# Substitutions in an antibody Fv modelled against C.MunI

Target, the bacterial control protein C.MunI: MNDIKIRFGNKLKKLRKEKTDLSQESFAAQIDLDRTYYSSIENGKRNVSLVNLEKISAGLGITLSELFSDIEKE

Starting Fv: VH: QVQLQESGPGLVAPSQSLSITCTVSGFSLTSHNVNWVRQPPGKGLEWLGMILSNGVISYNSALKSRLSISKDNSKSQVFLKMNSLHTDDTARYYCARTPFLAPYYWGQGTTLTVSS VL: DIVLTQSPASLSASVGETVTITCRASGNVGLALAWYQQKQGKSPQLLVYYIYYLADGVPSRFSGSGSGTQYSLKINSLQPDDFGSYYCQHYLYLIATFGGGTKLEIK

The predicted pose of the binder on its target:
């Protein structure tokens, strides 16, 4: 149940909605990521690469540290 | 090889409209975003707007009422239209592709002079 | 919208000197801060992206730094080819803004 991919995907969806007013498609386009690839990250189906994590954090306007904050809390 | 090339009218009278075309090669407009940036003579860079790979458009809020950006993916062209030109719109106009949340590949720019 | 304030507006320095140009943002931009060099009569060229990373072909005497709302571009050991204008830029939430520019004159 608490797979890291699922926990990260849920946090990412929340951050995208809170920090931006963008759909998955528009956010992925903004950061030069494939829409299907990005959607699979949010849905907990993809082990996202480190390079793409940096693109994601840049597009959210936060640090990598902030991107992963509280991920270990239940 | 990634290239962007602007073409426009060069000289336009005040109150008329501008149309500039950015023709791209080496990448697909369905996969990458394109920005428009201008620079008046002797002045700094001003972002005008962008069109995303998915067709979503964003504009500089101060110029939004006069700007229109569109593209034709099959022709590899991005279009900038600006209405109600003033002499202050005299500038070099650039299109640029944005990886890394920053315009990286730039065209050479095309000069627009607004004069009677 | 985020406003970027560059300082100084112009700067004179000698070959071999080290200079620092600053960019202050009206809000936190995270990693979304870049620097450009523009030589007279040419298109802008990306120097630094994501605050720190040098674009391809940029000499290591250039470096970017900063966090929060304060960012800097440092040029060590100025060369004659370094004169021109420098701009910071951010891009967040579909909005981009350039700083006002810094003109670097080699003396």
């Amino acid at each position: 149940m608490n797979d890291i991919k699922i926990r990260f995907g849920n946090k990412l969806k929340k951050l995208r909605k809170e920090k931006t007013d963008l759909s998955q498609e528009s956010f992925a386009a903004q950061i030069d990521l494939d829409r299907t690839y990005y959607s699979s990250i949010e849905n907990g189906k993809r082990n996202v690469s480190l390079v793409n994590l940096e693109k994601i954090s840049a597009g959210l306007g936060i640090t990598l540290s902030e991107l992963f904050s509280d991920i270990e809390k239940e | 090889q990634v290239q962007l090339q602007e073409s426009g009218p060069g000289l336009v009278a005040p109150s008329q409209s501008l149309s500039i075309t950015c023709t791209v090669s080496g990448f697909s407009l369905t996969s990458h975003n394109v920005n428009w940036v201008r620079q008046p003579p002797g002045k700094g860079l001003e972002w005008l707007g962008m069109i995303l790979s998915n067709g979503v458009i964003s504009y500089n809020s101060a110029l939004k009422s006069r700007l229109s950006i569109s593209k034709d993916n099959s022709k590899s062209q991005v279009f900038l239209k600006m209405n109600s030109l003033h002499t202050d719109d005299t500038a070099r106009y650039y299109c640029a592709r944005t990886p890394f949340l920053a315009p990286y590949y730039w065209g050479q720019g095309t000069t627009l002079t607004v004069s009677s | 919208d985020i406003v970027l304030t560059q300082s100084p507006a112009s700067l004179s320095a000698s070959v071999g000197e080290t200079v620092t140009i600053t960019c202050r943002a009206s809000g936190n931009v995270g990693l979304a801060l870049a620097w450009y060099q523009q030589k007279q009569g040419k298109s802008p060229q990306l120097l630094v992206y994501y605050i720190y990373y040098l674009a391809d072909g940029v000499p290591s005497r250039f470096s970017g730094s900063g966090s929060g709302t304060q960012y800097s571009l440092k040029i060590n050991s100025l060369q004659p080819d370094d004169f021109g204008s420098y701009y910071c830029q951010h891009y967040l939430y579909l909005i981009a803004t350039f700083g006002g520019g810094t003109k670097l004159e080699i003396k």

The site was largely helical. The heavy chain met target Glu25, Ser26, Ala29, Gln30, Ile31, Ala58 and the loop residue Asp32. The light chain shared Gln30 and Ala58 and extended to target Lys19, Thr20, Leu22, Glu54, Leu60 and Gly61.

All structures and binding effects here are model predictions, not experimental findings. Numbering is sequential along each chain, and "the baseline" means the best design at the time, on which each variant was built.

1. Heavy-chain Asn54→Asp changed a CDR-H2 residue that lay against target Glu25 and hydrogen-bonded to Ser26. Introducing it increased predicted affinity, and the variant became the baseline. Asp54 kept the hydrogen bond and packed against both residues, while light-chain Tyr91 gained a hydrogen bond to target Gln30 and light-chain Leu94 lost one. A carboxylate may accept the serine's hydrogen bond better, enough to offset the like charge of Glu25.

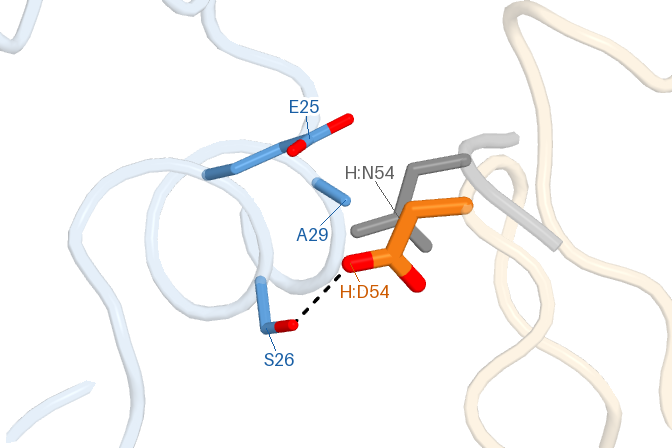
Heavy-chain Asn54→Asp beside target Glu25, Ser26 and Ala29, with the old side chain gray, the new one orange and target residues blue. Throughout, dashed lines are the polar contacts of just the one model drawn; only those that persist from model to model count as bonds in the text.

2. Heavy-chain Phe100→Asn replaced a CDR-H3 residue with no consistent target contact. It rendered the binder less potent in the model and was dropped. Asn100 only grazed target Asp32 and Lys55, and the bond from light-chain Tyr91 to target Gln30 disappeared. The phenyl ring may have supported the surrounding loops.

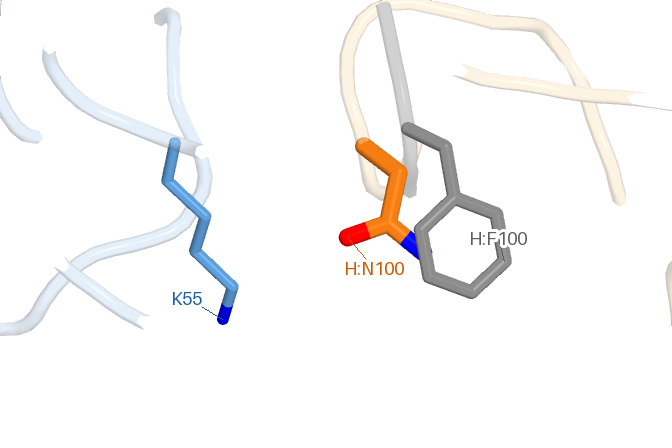
Heavy-chain Phe100→Asn near target Lys55.

3. Light-chain Ala96→Tyr enlarged a CDR-L3 residue that made no lasting contact with the target. It seemed highly unfavorable to predicted binding and was not kept. The complex could not be modelled reliably, so contacts offered no explanation, though the ring may have crowded the antibody's own loops.

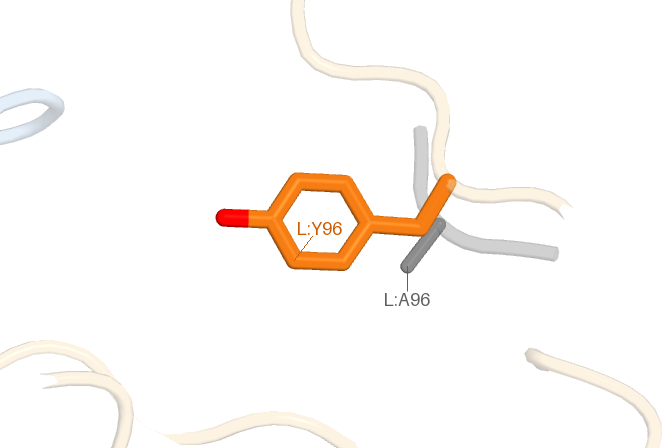
Light-chain Ala96→Tyr, with no target residue close enough to draw.

4. Heavy-chain Leu101→Lys altered the CDR-H3 residue resting on target Ile31 and Ala58. This variant was predicted to bind far less tightly than the baseline and was discarded. No dependable binding arrangement emerged. Those two nonpolar side chains probably offered nothing to compensate for burying a charge.

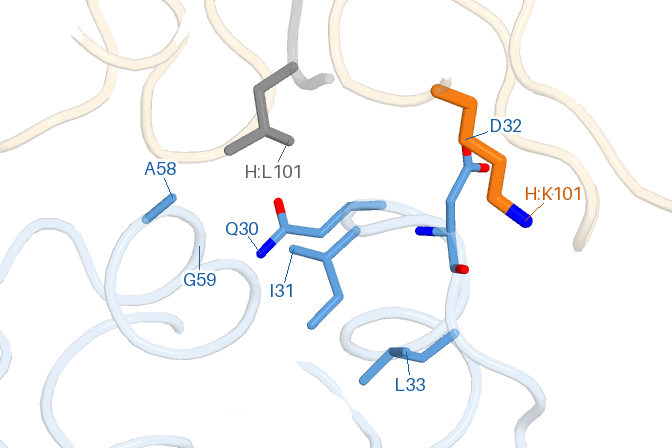
Heavy-chain Leu101→Lys, overlaid on the earlier pose, near target Gln30, Ile31, Asp32 and Ala58.

5. Light-chain Tyr93→Ser removed a CDR-L3 ring that lay against target Lys19 and Thr20 and hydrogen-bonded to the Leu60 backbone. Modelling suggested that the binder gained affinity, and this became the baseline. Ser93 merely brushed target Lys19, Thr20 and Gln30, while heavy-chain Leu52 added contact with target Ser26. Losing the bulk may have let the rest of the interface settle better.

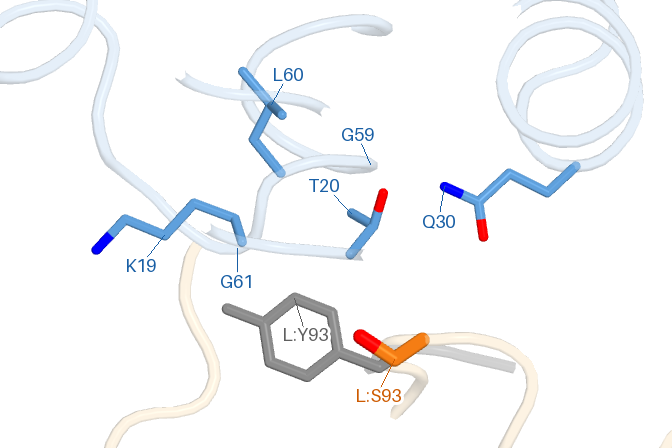
Light-chain Tyr93→Ser near target Lys19, Thr20, Gln30 and Leu60.

6. Light-chain Leu31→Ile reshaped a CDR-L1 residue touching target Glu54 and Ala58. With it in place, computed binding was about the same, and the baseline stood. Ile31 covered the same two residues, suggesting that this surface accepted either branching pattern.

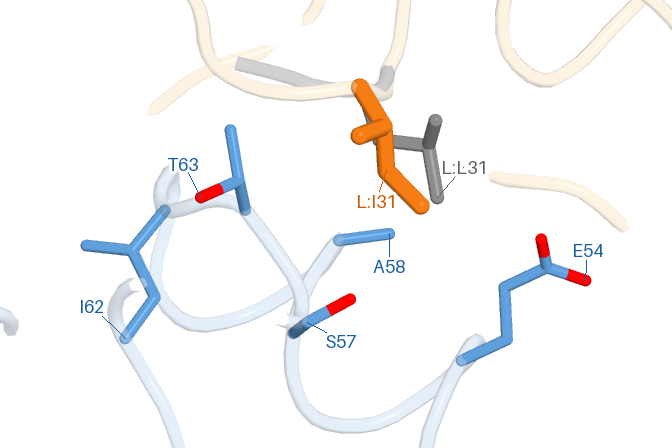
Light-chain Leu31→Ile near target Glu54, Ser57, Ala58 and Thr63.

7. Heavy-chain Leu52→Arg changed the CDR-H2 residue spanning target Ser26, Ala29 and Gln30. Introducing it sharply decreased predicted affinity, and leucine stayed. The model found no convincing placement for the antibody. A long, charged side chain probably fitted poorly where leucine had lain close against the helix.

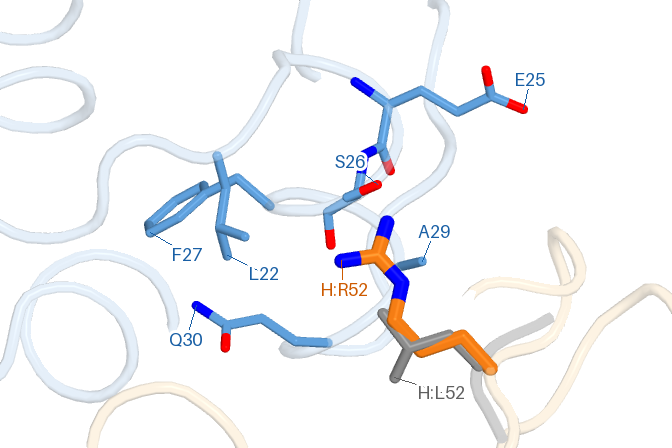
Heavy-chain Leu52→Arg, overlaid on the earlier pose, near target Glu25, Ser26, Ala29 and Gln30.

8. Heavy-chain Leu101→His again replaced the contact with target Ile31 and Ala58. It rendered the binder much less potent in the model and was set aside. His101 leaned on target Lys55 instead, and heavy-chain Leu52 and light-chain Tyr91 lost interactions with target Gln30. As with lysine, a more polar side chain seemed unable to fill this hydrophobic spot.

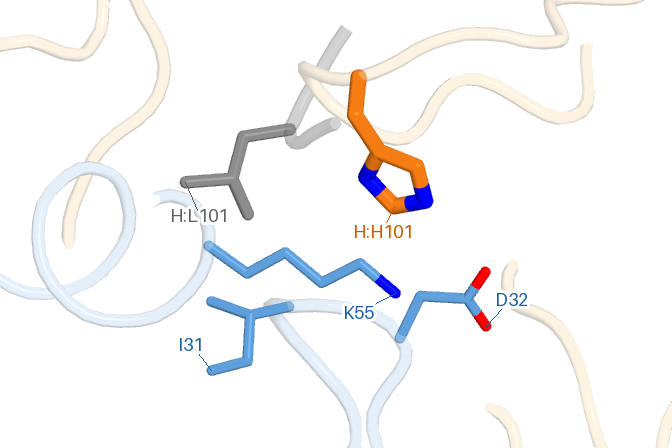
Heavy-chain Leu101→His near target Ile31, Asp32 and Lys55, with the old binder overlaid on the new pose.

9. Heavy-chain Thr30→Tyr + heavy-chain Asn33→Tyr + light-chain Tyr50→Arg came together. Thr30 had no regular target contact, Asn33 hydrogen-bonded to the target Ala29 backbone, and Tyr50 lay over target Glu54 and Ala58. The set appeared strongly unfavorable to predicted binding and was dropped. No reliable complex resulted. Losing the hydrogen bond or the aromatic packing could have mattered, but the effects could not be separated.

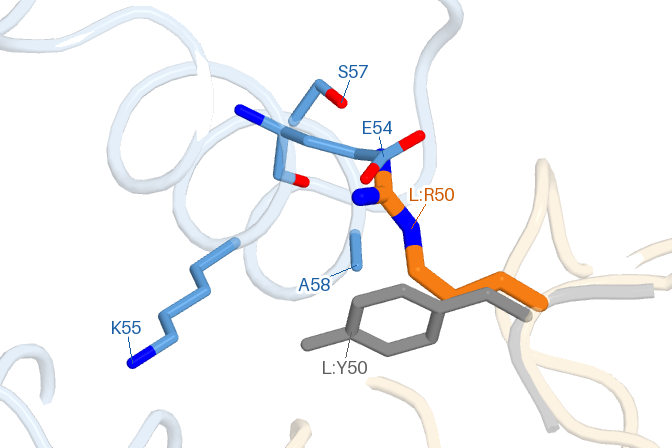
Light-chain Tyr50→Arg, overlaid on the earlier pose, near target Glu54, Lys55, Ser57 and Ala58.

10. Heavy-chain Asn33→Leu changed only the CDR-H1 partner of the target Ala29 backbone. The variant was expected to bind far less tightly than the baseline and was not retained. Leu33 touched target Gln30, but its side chain could not hydrogen-bond. That bond was probably important, and its loss may also have hurt variant 9.

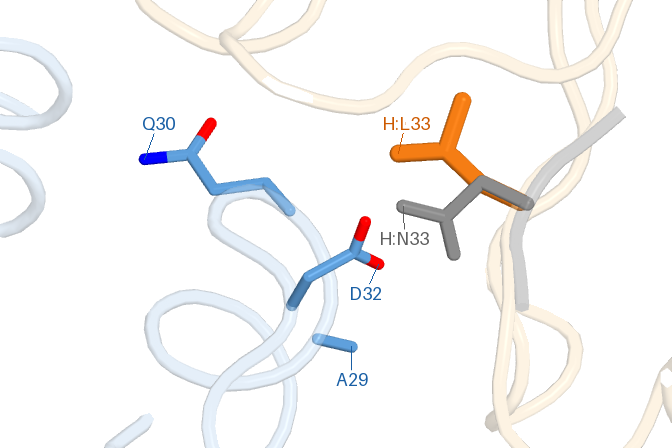
Heavy-chain Asn33→Leu near target Ala29, Gln30 and Asp32.

11. Heavy-chain Ser53→Arg lengthened a CDR-H2 residue that scarcely reached target Ala29. Modelling suggested a gain in affinity, and the variant became the baseline. Arg53 lay along Ala29 and hydrogen-bonded to the target Leu33 backbone. Its reach probably helped, and its charge may have suited a loop carrying target Asp32 and Asp34.

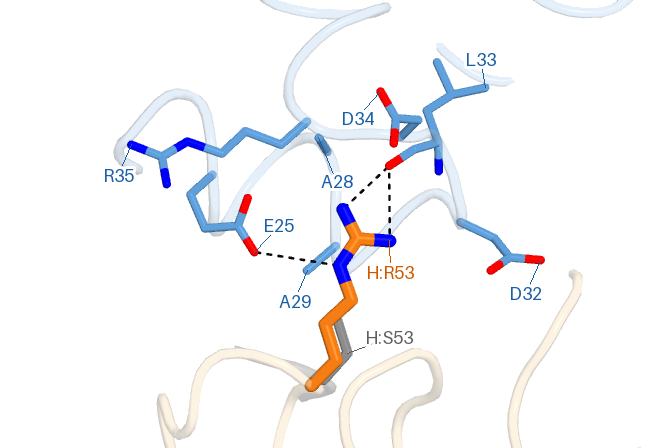
Heavy-chain Ser53→Arg near target Ala29, Asp32, Leu33 and Asp34.

12. Heavy-chain Leu52→Arg + heavy-chain Leu101→Arg + light-chain Leu92→Gly replaced three leucines. The first touched target Ser26 and Ala29, the second Ile31 and Ala58, and the third skimmed Gly59, Leu60 and Gly61. With these in place, predicted binding was far weaker, and the baseline stood. No credible pose was found. This agreed with earlier results at both heavy-chain positions, but left the effect of Gly92 unknown.

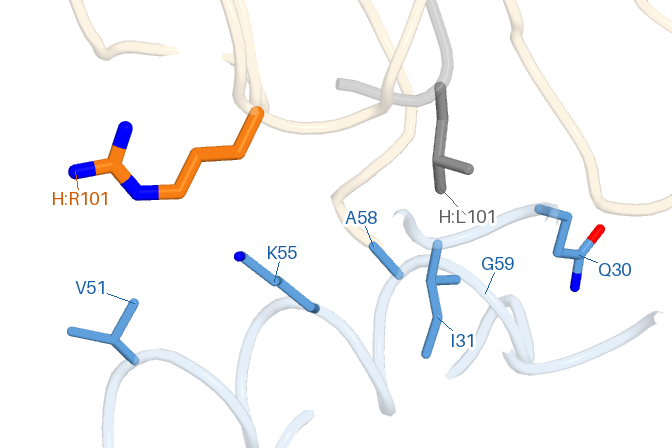
Heavy-chain Leu101→Arg, overlaid on the earlier pose, near target Gln30, Ile31, Lys55 and Ala58.

13. Light-chain Ser93→Pro changed a residue in faint contact with target Lys19, Thr20 and Gln30. Introducing it decreased predicted affinity, so serine remained. Pro93 rested on target Thr20, and heavy-chain Asp54 gained packing and a backbone hydrogen bond at target Ser26. These added contacts did not explain the decline.

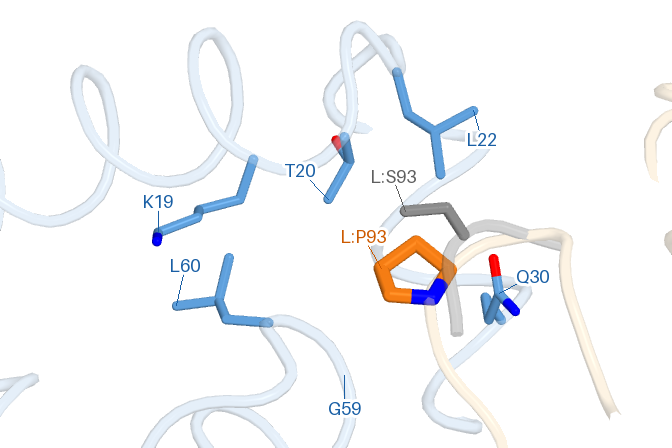
Light-chain Ser93→Pro near target Lys19, Thr20, Gln30 and Leu60.

14. Heavy-chain Pro99→Glu + light-chain Leu31→Ile + light-chain Ser93→Pro were combined. Pro99 had grazed target Asp32, Leu31 had covered Glu54 and Ala58, and Ser93 had brushed Lys19, Thr20 and Gln30. Together they rendered the binder more potent in the model, giving a new baseline. Ile31 additionally reached target Thr63, and Pro93 met Thr20 and Leu60. Glu99 sat near the like-charged target Asp32, which now formed a salt bridge with heavy-chain Arg53. Ile31 alone had been neutral, Pro93 alone unfavorable, and Glu99 was never tested alone, so the predicted gain could be credited only to the combination.

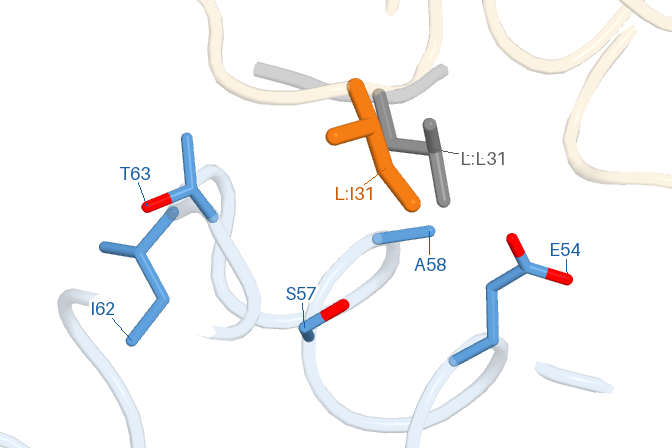
Light-chain Leu31→Ile near target Glu54, Ala58, Ile62 and Thr63.

15. Light-chain Tyr91→Leu replaced a CDR-L3 residue that both packed against and hydrogen-bonded to target Gln30. It seemed inconsequential for predicted binding and was not adopted. Leu91 hardly touched Gln30, and the heavy-chain Arg53 salt bridge vanished. New contacts may have compensated, including heavy-chain Leu101 against target Gln30 and a hydrogen bond from the heavy-chain Phe100 backbone to target Asp32.

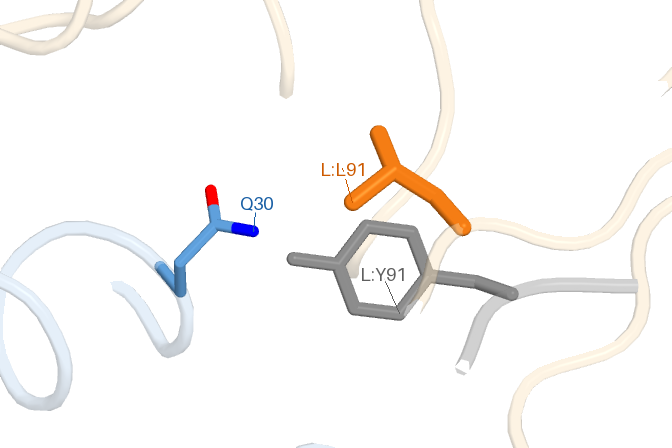
Light-chain Tyr91→Leu beside target Gln30.

The best design was variant 14, with a confidently modelled interface and far better predicted binding than the start. It carried heavy-chain Ser53→Arg + Asn54→Asp + Pro99→Glu and light-chain Leu31→Ile + Tyr93→Pro.

Final Fv: VH: QVQLQESGPGLVAPSQSLSITCTVSGFSLTSHNVNWVRQPPGKGLEWLGMILRDGVISYNSALKSRLSISKDNSKSQVFLKMNSLHTDDTARYYCARTEFLAPYYWGQGTTLTVSS VL: DIVLTQSPASLSASVGETVTITCRASGNVGIALAWYQQKQGKSPQLLVYYIYYLADGVPSRFSGSGSGTQYSLKINSLQPDDFGSYYCQHYLPLIATFGGGTKLEIK

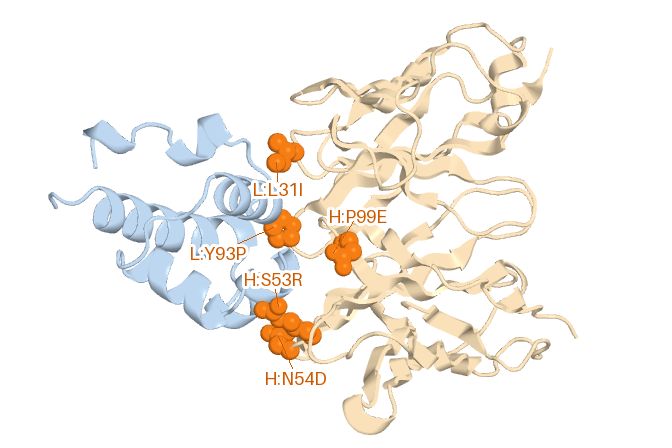
The final complex, with the target pale blue, the binder pale orange and side chains differing from the start as orange spheres.

Overall, the predictions favored aliphatic packing flanked by well-placed hydrogen bonds. Heavy-chain Leu101 on target Ile31 and Ala58, Leu52 on the Ser26–Gln30 helix face, and Asn33 at the Ala29 backbone appeared to carry the interface. Beside them, the model preferred heavy-chain Asp54 at target Ser26 and Arg53 reaching the Asp32–Leu33 loop.

The light chain looked more tolerant, accepting leucine or isoleucine at 31 and tyrosine or leucine at 91. Its position 93 favored serine over tyrosine, and proline only alongside other substitutions. Light-chain Tyr50 and Tyr53 held their contacts with target Glu54, but neither was tested alone.

The predictions argued against basic or polar replacements for the two heavy-chain leucines, and against giving up the Asn33 hydrogen bond. They also disfavored asparagine at heavy-chain 100 and a bulky ring at light-chain 96, although neither original residue steadily touched the target.